# Fitting a minibinder to a phage head-tail connector protein

The surface this binder covers combines an exposed strand edge, hydrophobic patches on helices and a scattering of acidic side chains. It belongs to a phage gp6-like head-tail connector protein from Alphaproteobacteria. The 76-residue minibinder pairs its single strand with the target's and lays three helices over the surrounding surface.

Target sequence: MTVNIEKSDHGLTVKLEGRGSLTFFLRTLIRAKFYDDDGLDGLLSPLLNDAIRTTIETLETDESEVESWYSGWVAEYHVDRVRDLVSSSADYLSASPLDQQEMMRAALYPYRPIA

Starting binder: SDSEAAVVEFDLYDLEHLLRTIVAAFPGSPEVRAIARAARVLIREERERQGPNARRKGPFERWREYRERREGRRRR

A model of the two together, with the target as the first chain:
Amino acid sequence: MTVNIEKSDHGLTVKLEGRGSLTFFLRTLIRAKFYDDDGLDGLLSPLLNDAIRTTIETLETDESEVESWYSGWVAEYHVDRVRDLVSSSADYLSASPLDQQEMMRAALYPYRPIA
Amino acid sequence: SDSEAAVVEFDLYDLEHLLRTIVAAFPGSPEVRAIARAARVLIREERERQGPNARRKGPFERWREYRERREGRRRR
């Protein structure tokens, strides 16, 4: 286990080394994003989404292997819950249709939405 | 090859959010608790260094700011 947290000029940097630590971190990030009881803070966080993307890219894994992690961790009902939470929010309801699509895409990332 | 490493940056608000959620999601992991304890010390020290600027933005404001950067300044 090699996880280090250090100060940076912009805040805090989390450095992870090794495939095992990266795999654990990715699971942790996805769980944290979709298990936030207070709603939208994690779902729409650009930095959390960037962390997920960076970790996936660093793992350099087969696309099918990454997809199997998603289906094992994010059940379909979590996707439905995210859609309900986002679509019922006042900010979403007042947004343009294009902004609504982009909000939903960000909130569901990395889970691929079903048409 | 021998050092596959990811370096990800968090502001204090995202890191606090992540830590709260991780500890709640994995309550039986002493490893998670140890990491969270160490991170909270660093978060406290950095918050003291930055000072008390109340700038906790809501999720939609953070999303809107992100979108504006992507529309106008993608390679900033």

Every structure and binding outcome here is a computed prediction, not a measurement. Each variant changes the current lead, meaning the best binder so far, which at first is the starting design.

## The strand edge and the helices around it

What do E4H and V32M together do to binding?

Result: Predicted binding becomes much stronger, and both changes enter the current lead. Binder position 4, in the loop before the strand, keeps its backbone hydrogen bond to target G18. In helix 2, valine 32 touches only target F24, whereas the longer, flexible methionine also reaches F25 and T28. Fuller coverage of this largely hydrophobic patch is a plausible explanation, though the pair does not separate the two effects.

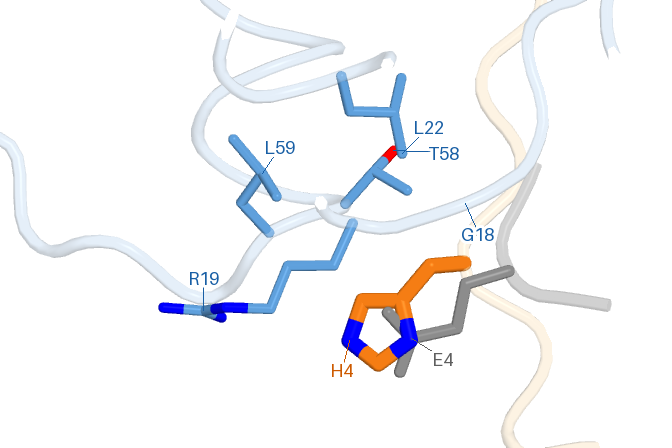
E4H near target G18, R19 and L22, with the old side chain gray, the new one orange and target residues blue. These views use one predicted model apiece and draw its polar contacts as dashes; the text counts only contacts that most of the models share.

Does A6S hurt binding?

Result: Yes, it weakens predicted binding. On the binder's strand, serine keeps alanine's backbone bond to target L16 and its contact with T58, and adds a hydrogen bond to T55. That extra bond may not repay the cost of drawing a hydroxyl group out of water.

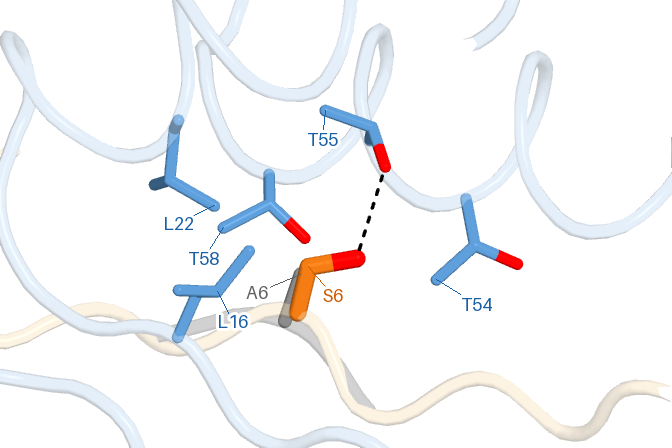
A6S beside target L16, T55 and T58.

Is the variant with I35F and W63Y predicted to improve on the current lead?

Result: No, it is a large step backward. In helix 2, isoleucine 35 rests against target I5, V14 and F25, while phenylalanine meets V3 and I5. In helix 3, tyrosine 63 keeps target M103 but trades E102 for A106. Either altered fit could contribute.

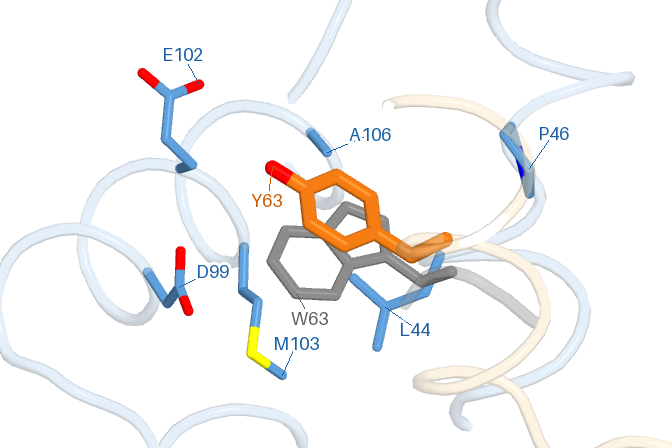
W63Y among target E102, M103 and A106.

Is F10K with I22T an upgrade for binding?

Result: No, it is a major predicted downgrade. The variant cannot be placed reliably on the target, so its contacts are unknown. In the current lead, strand residue F10 lies against target V14, F25, L29 and A51, while I22 in helix 1 only grazes T28. Burying a charged lysine in such oily surroundings is probably costly, although the threonine may matter too.

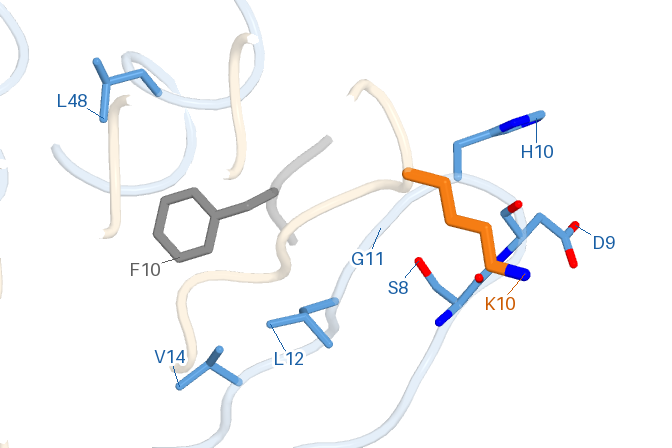
F10K laid onto the current lead's pose, near target L12, V14 and L48.

How does M32Q affect binding?

Result: Modelled binding becomes weaker. Glutamine retains target F24 but loses methionine's contacts with F25 and T28. The two side chains are similar in length, which suggests that this patch needs nonpolar character as well as reach.

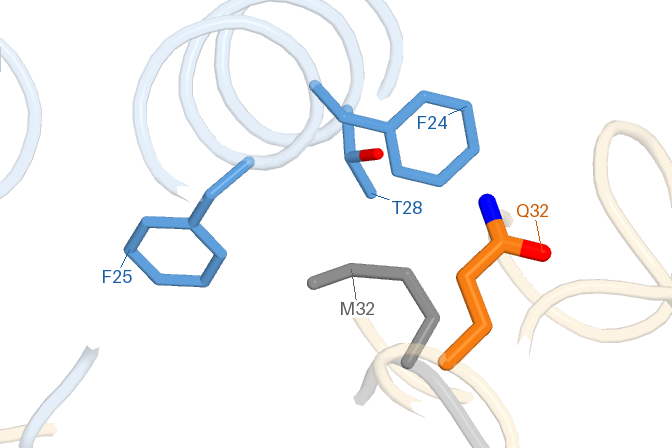
M32Q facing target F24, F25 and T28.

Do A5G and L15P harm binding?

Result: Yes, predicted binding suffers badly, and no dependable bound arrangement emerges. In the current lead, binder A5 touches target E17, and binder L15 touches target L12. Glycine tends to loosen a strand, and proline interrupts a helix's backbone hydrogen bonds, so either change may undermine the binder's own shape.

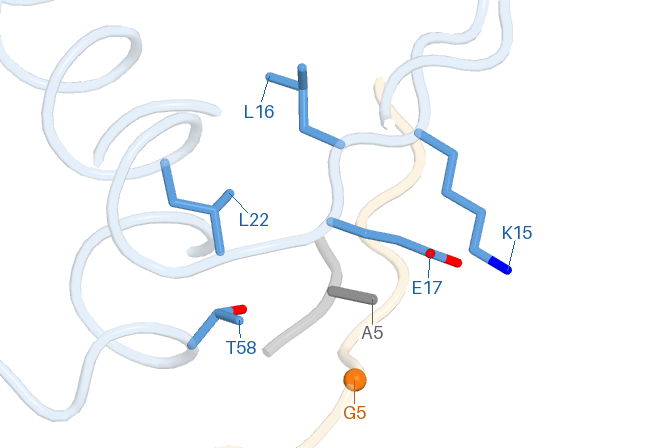
A5G laid onto the current lead's pose, beside target K15, L16 and E17.

Would A6S with I35W be expected to improve on the current lead?

Result: No, it falls far behind. Serine 6 keeps the contacts with target L16 and T58, while tryptophan 35 keeps I5 but gives up V14 and F25 for V3. Since A6S alone costs less, the bulky tryptophan probably adds a penalty of its own.

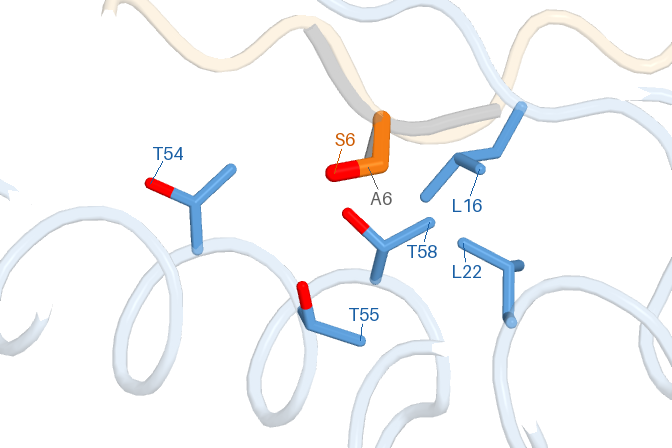
A6S with target L16, L22 and T58.

Does combining A6F and D14T upgrade the binder?

Result: No, it is a computed downgrade. Phenylalanine 6 reaches target V14, L16, L22, F25 and T54, but the strand pairing slips. Its backbone now bonds to target V14 in place of L16, and binder V8 loses its own bond to V14. In helix 1, threonine 14 lacks aspartate's hydrogen bond to target S45. Either disturbance could outweigh the added packing.

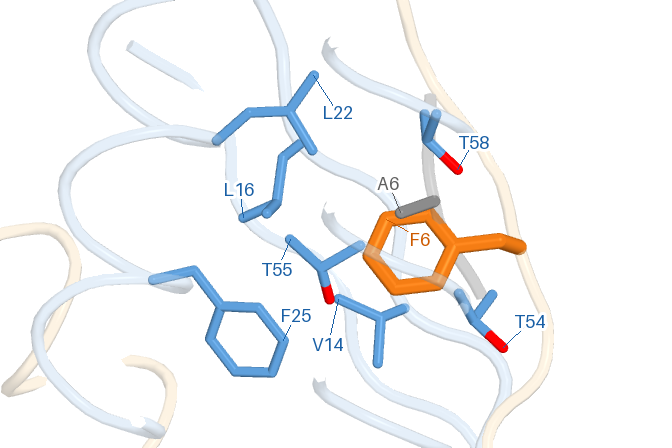
A6F among target V14, L16, L22 and F25.

## The hydrophobic face and its rim

What consequence does F10L have for binding?

Result: Binding is predicted to strengthen, and F10L joins the current lead. Leucine keeps the backbone bond to target L12 but gives up the ring's contacts with V14, F25, L29 and A51. Binder D14, H17 and L18 gain contacts with target L48, D41 and T28, respectively. The local contacts do not explain the gain, but a smaller hydrophobic residue may let helix 1 settle better.

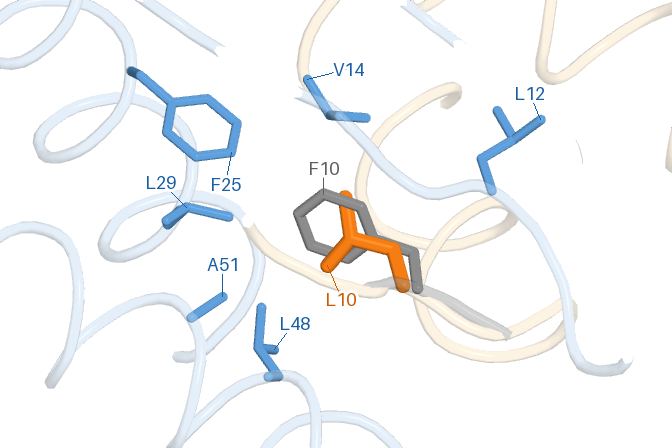
F10L near target V14, F25, L29 and A51.

Does H4I with I35F hurt binding?

Result: Yes, modelled binding is weaker. Isoleucine 4 keeps the backbone bond to target G18 and lies against G18, R19 and L22, where histidine touches T58. Phenylalanine 35 retains target I5 and V14 but exchanges F25 for V3. That exchange may be the liability, though this pair alone cannot show it.

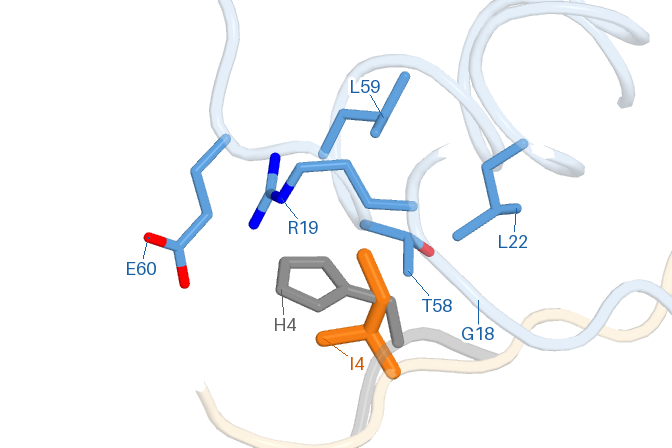
H4I beside target G18, R19, L22 and T58.

Are M32A and I35F together a predicted improvement?

Result: No, they are a step backward. Alanine 32 hardly reaches target F24 and misses F25 and T28, while phenylalanine 35 leaves V14 and F25 for V3. Both helix 2 positions thus let go of target F25, which plausibly loosens the helix's hold.

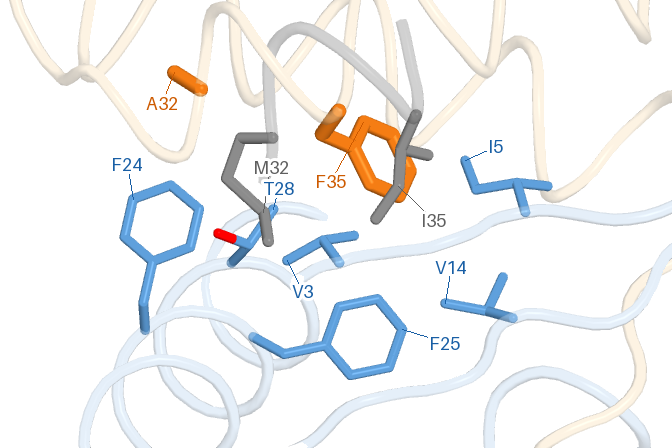
I35F and M32A with target V3, I5, V14, F24, F25 and T28.

Is H4I with R64Y an upgrade over the current lead?

Result: Yes, it is a predicted upgrade, and both changes are carried forward. Isoleucine 4 keeps histidine's bond to target G18 and contact with T58, and also nestles against G18, R19, L22 and L59. In helix 3, tyrosine 64 lies against target M103, which arginine only brushes. Both add nonpolar contact, so the credit cannot go to either alone.

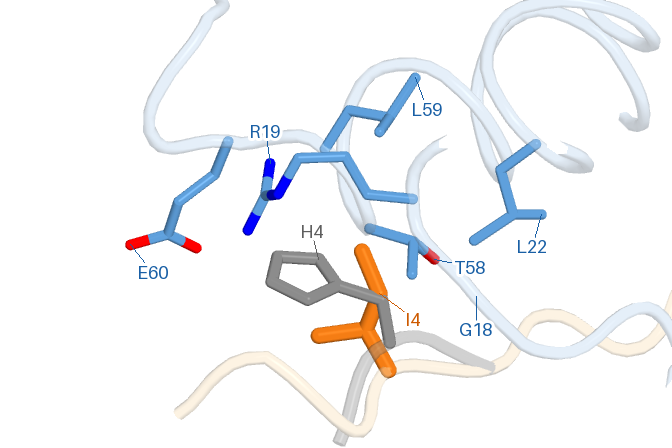
H4I among target R19, L22, T58 and L59.

What happens to binding with I35F and L42A?

Result: Predicted binding is essentially unchanged, and the current lead stays. Phenylalanine 35 here holds target F25 but loses I5 and V14. Further along helix 2, alanine 42 touches target I5 in place of leucine's K7, G11 and L12. The smaller residue may let the helix shift to accommodate the ring.

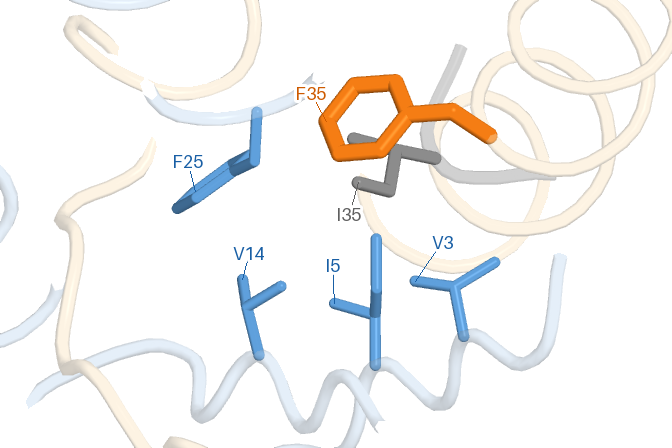
I35F near target V3, I5, V14 and F25.

Does I35F on its own hurt binding?

Result: Yes, computed binding weakens. The ring keeps target I5 and V14 and picks up V3, but loses F25. Isoleucine appears better shaped to bridge the target's strands and helix. The comparison with the preceding variant also suggests that L42A offsets the ring's cost, so a side chain's value can depend on its neighbors.

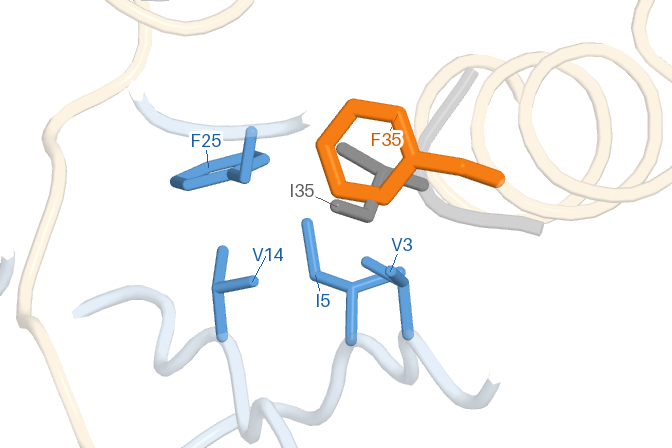
I35F with target V3, I5, V14 and F25 around it.

## Helix 3 and other contact points

Should we expect A6H with W63K to improve on the current lead?

Result: No, the prediction is a step back. Histidine 6 keeps alanine's contacts, reaches target L22 and adds hydrogen bonds to T54, T58 and the backbone of T55. Lysine 63, however, only skims target P46 and E102, where tryptophan lies across D99, E102 and M103. A positive charge may be a poor substitute for that broad ring even near acidic residues, though burying histidine could also carry a cost.

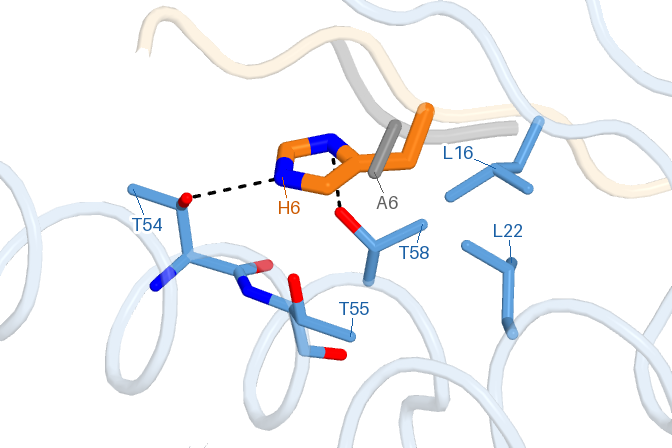
A6H beside target L22, T54, T55 and T58.

Do S29L and F60E amount to an upgrade?

Result: No, they are a modelled downgrade. Binder loop position 29 touches target F24 with either side chain. In helix 3, phenylalanine 60 spans target L40, L44, S89, D91, Y92 and M103. Glutamate keeps only L44 and D91, and puts its negative charge close to that of D91. Lost packing and repulsion are likely causes, although S29L is not tested separately.

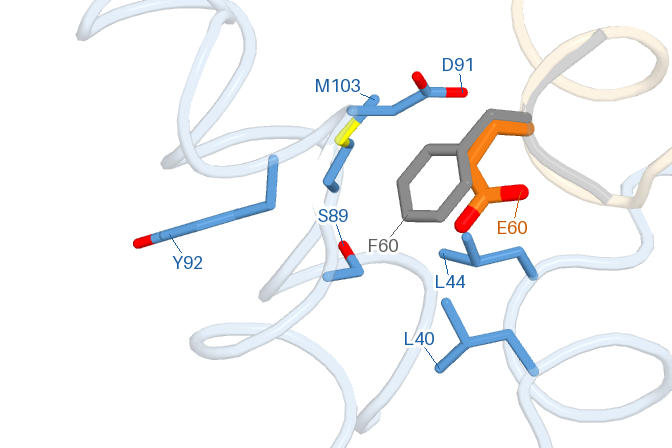
F60E among target L40, L44, D91, Y92 and M103.

## What this target wants from a binder

The best design overall comes from the H4I and R64Y variant. It differs from the start by E4I, F10L, V32M and R64Y, has a confidently modelled interface and is predicted to bind far better.

Final binder: SDSIAAVVELDLYDLEHLLRTIVAAFPGSPEMRAIARAARVLIREERERQGPNARRKGPFERWYEYRERREGRRRR

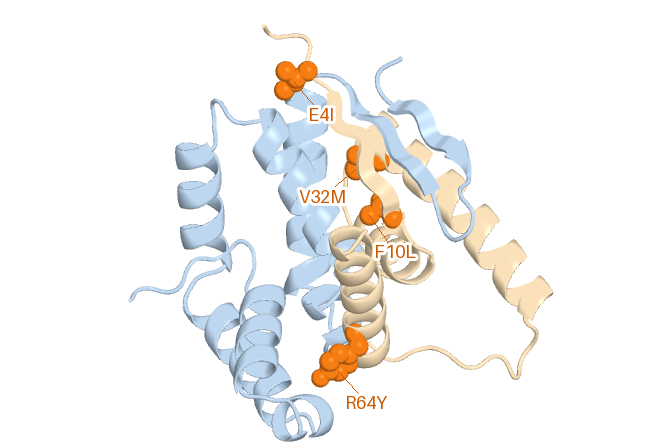
The whole final complex, with the target pale blue, the binder pale orange and side chains that differ from the start as orange spheres.

The predictions favor a strand held in register, with binder positions 4, 6, 8 and 10 making backbone bonds to target G18, L16, V14 and L12. Alanine fares best at 6, even against residues that make more contacts, and leucine beats phenylalanine at 10. On helix 2, they favor long, nonpolar methionine at 32 and branched isoleucine at 35, both reaching target F25.

On helix 3, the favored design has aromatic residues at 60, 63 and 64 gathered around target M103, with Y64 supported only jointly with binder I4. Polar contacts complete the modelled interface. Binder D14 hydrogen-bonds to target S45, and binder R20, R56 and R67 pair with acidic target residues, though none is tested alone.

The predictions argue against serine at binder position 6, glutamine at 32 and a large ring at 35 without a compensating change. Paired changes give less certain warnings against charge at 10, 60 or 63, glycine in the strand and proline in helix 1. Overall, they favor hydrophobic side chains sized to their sites on an undisturbed backbone.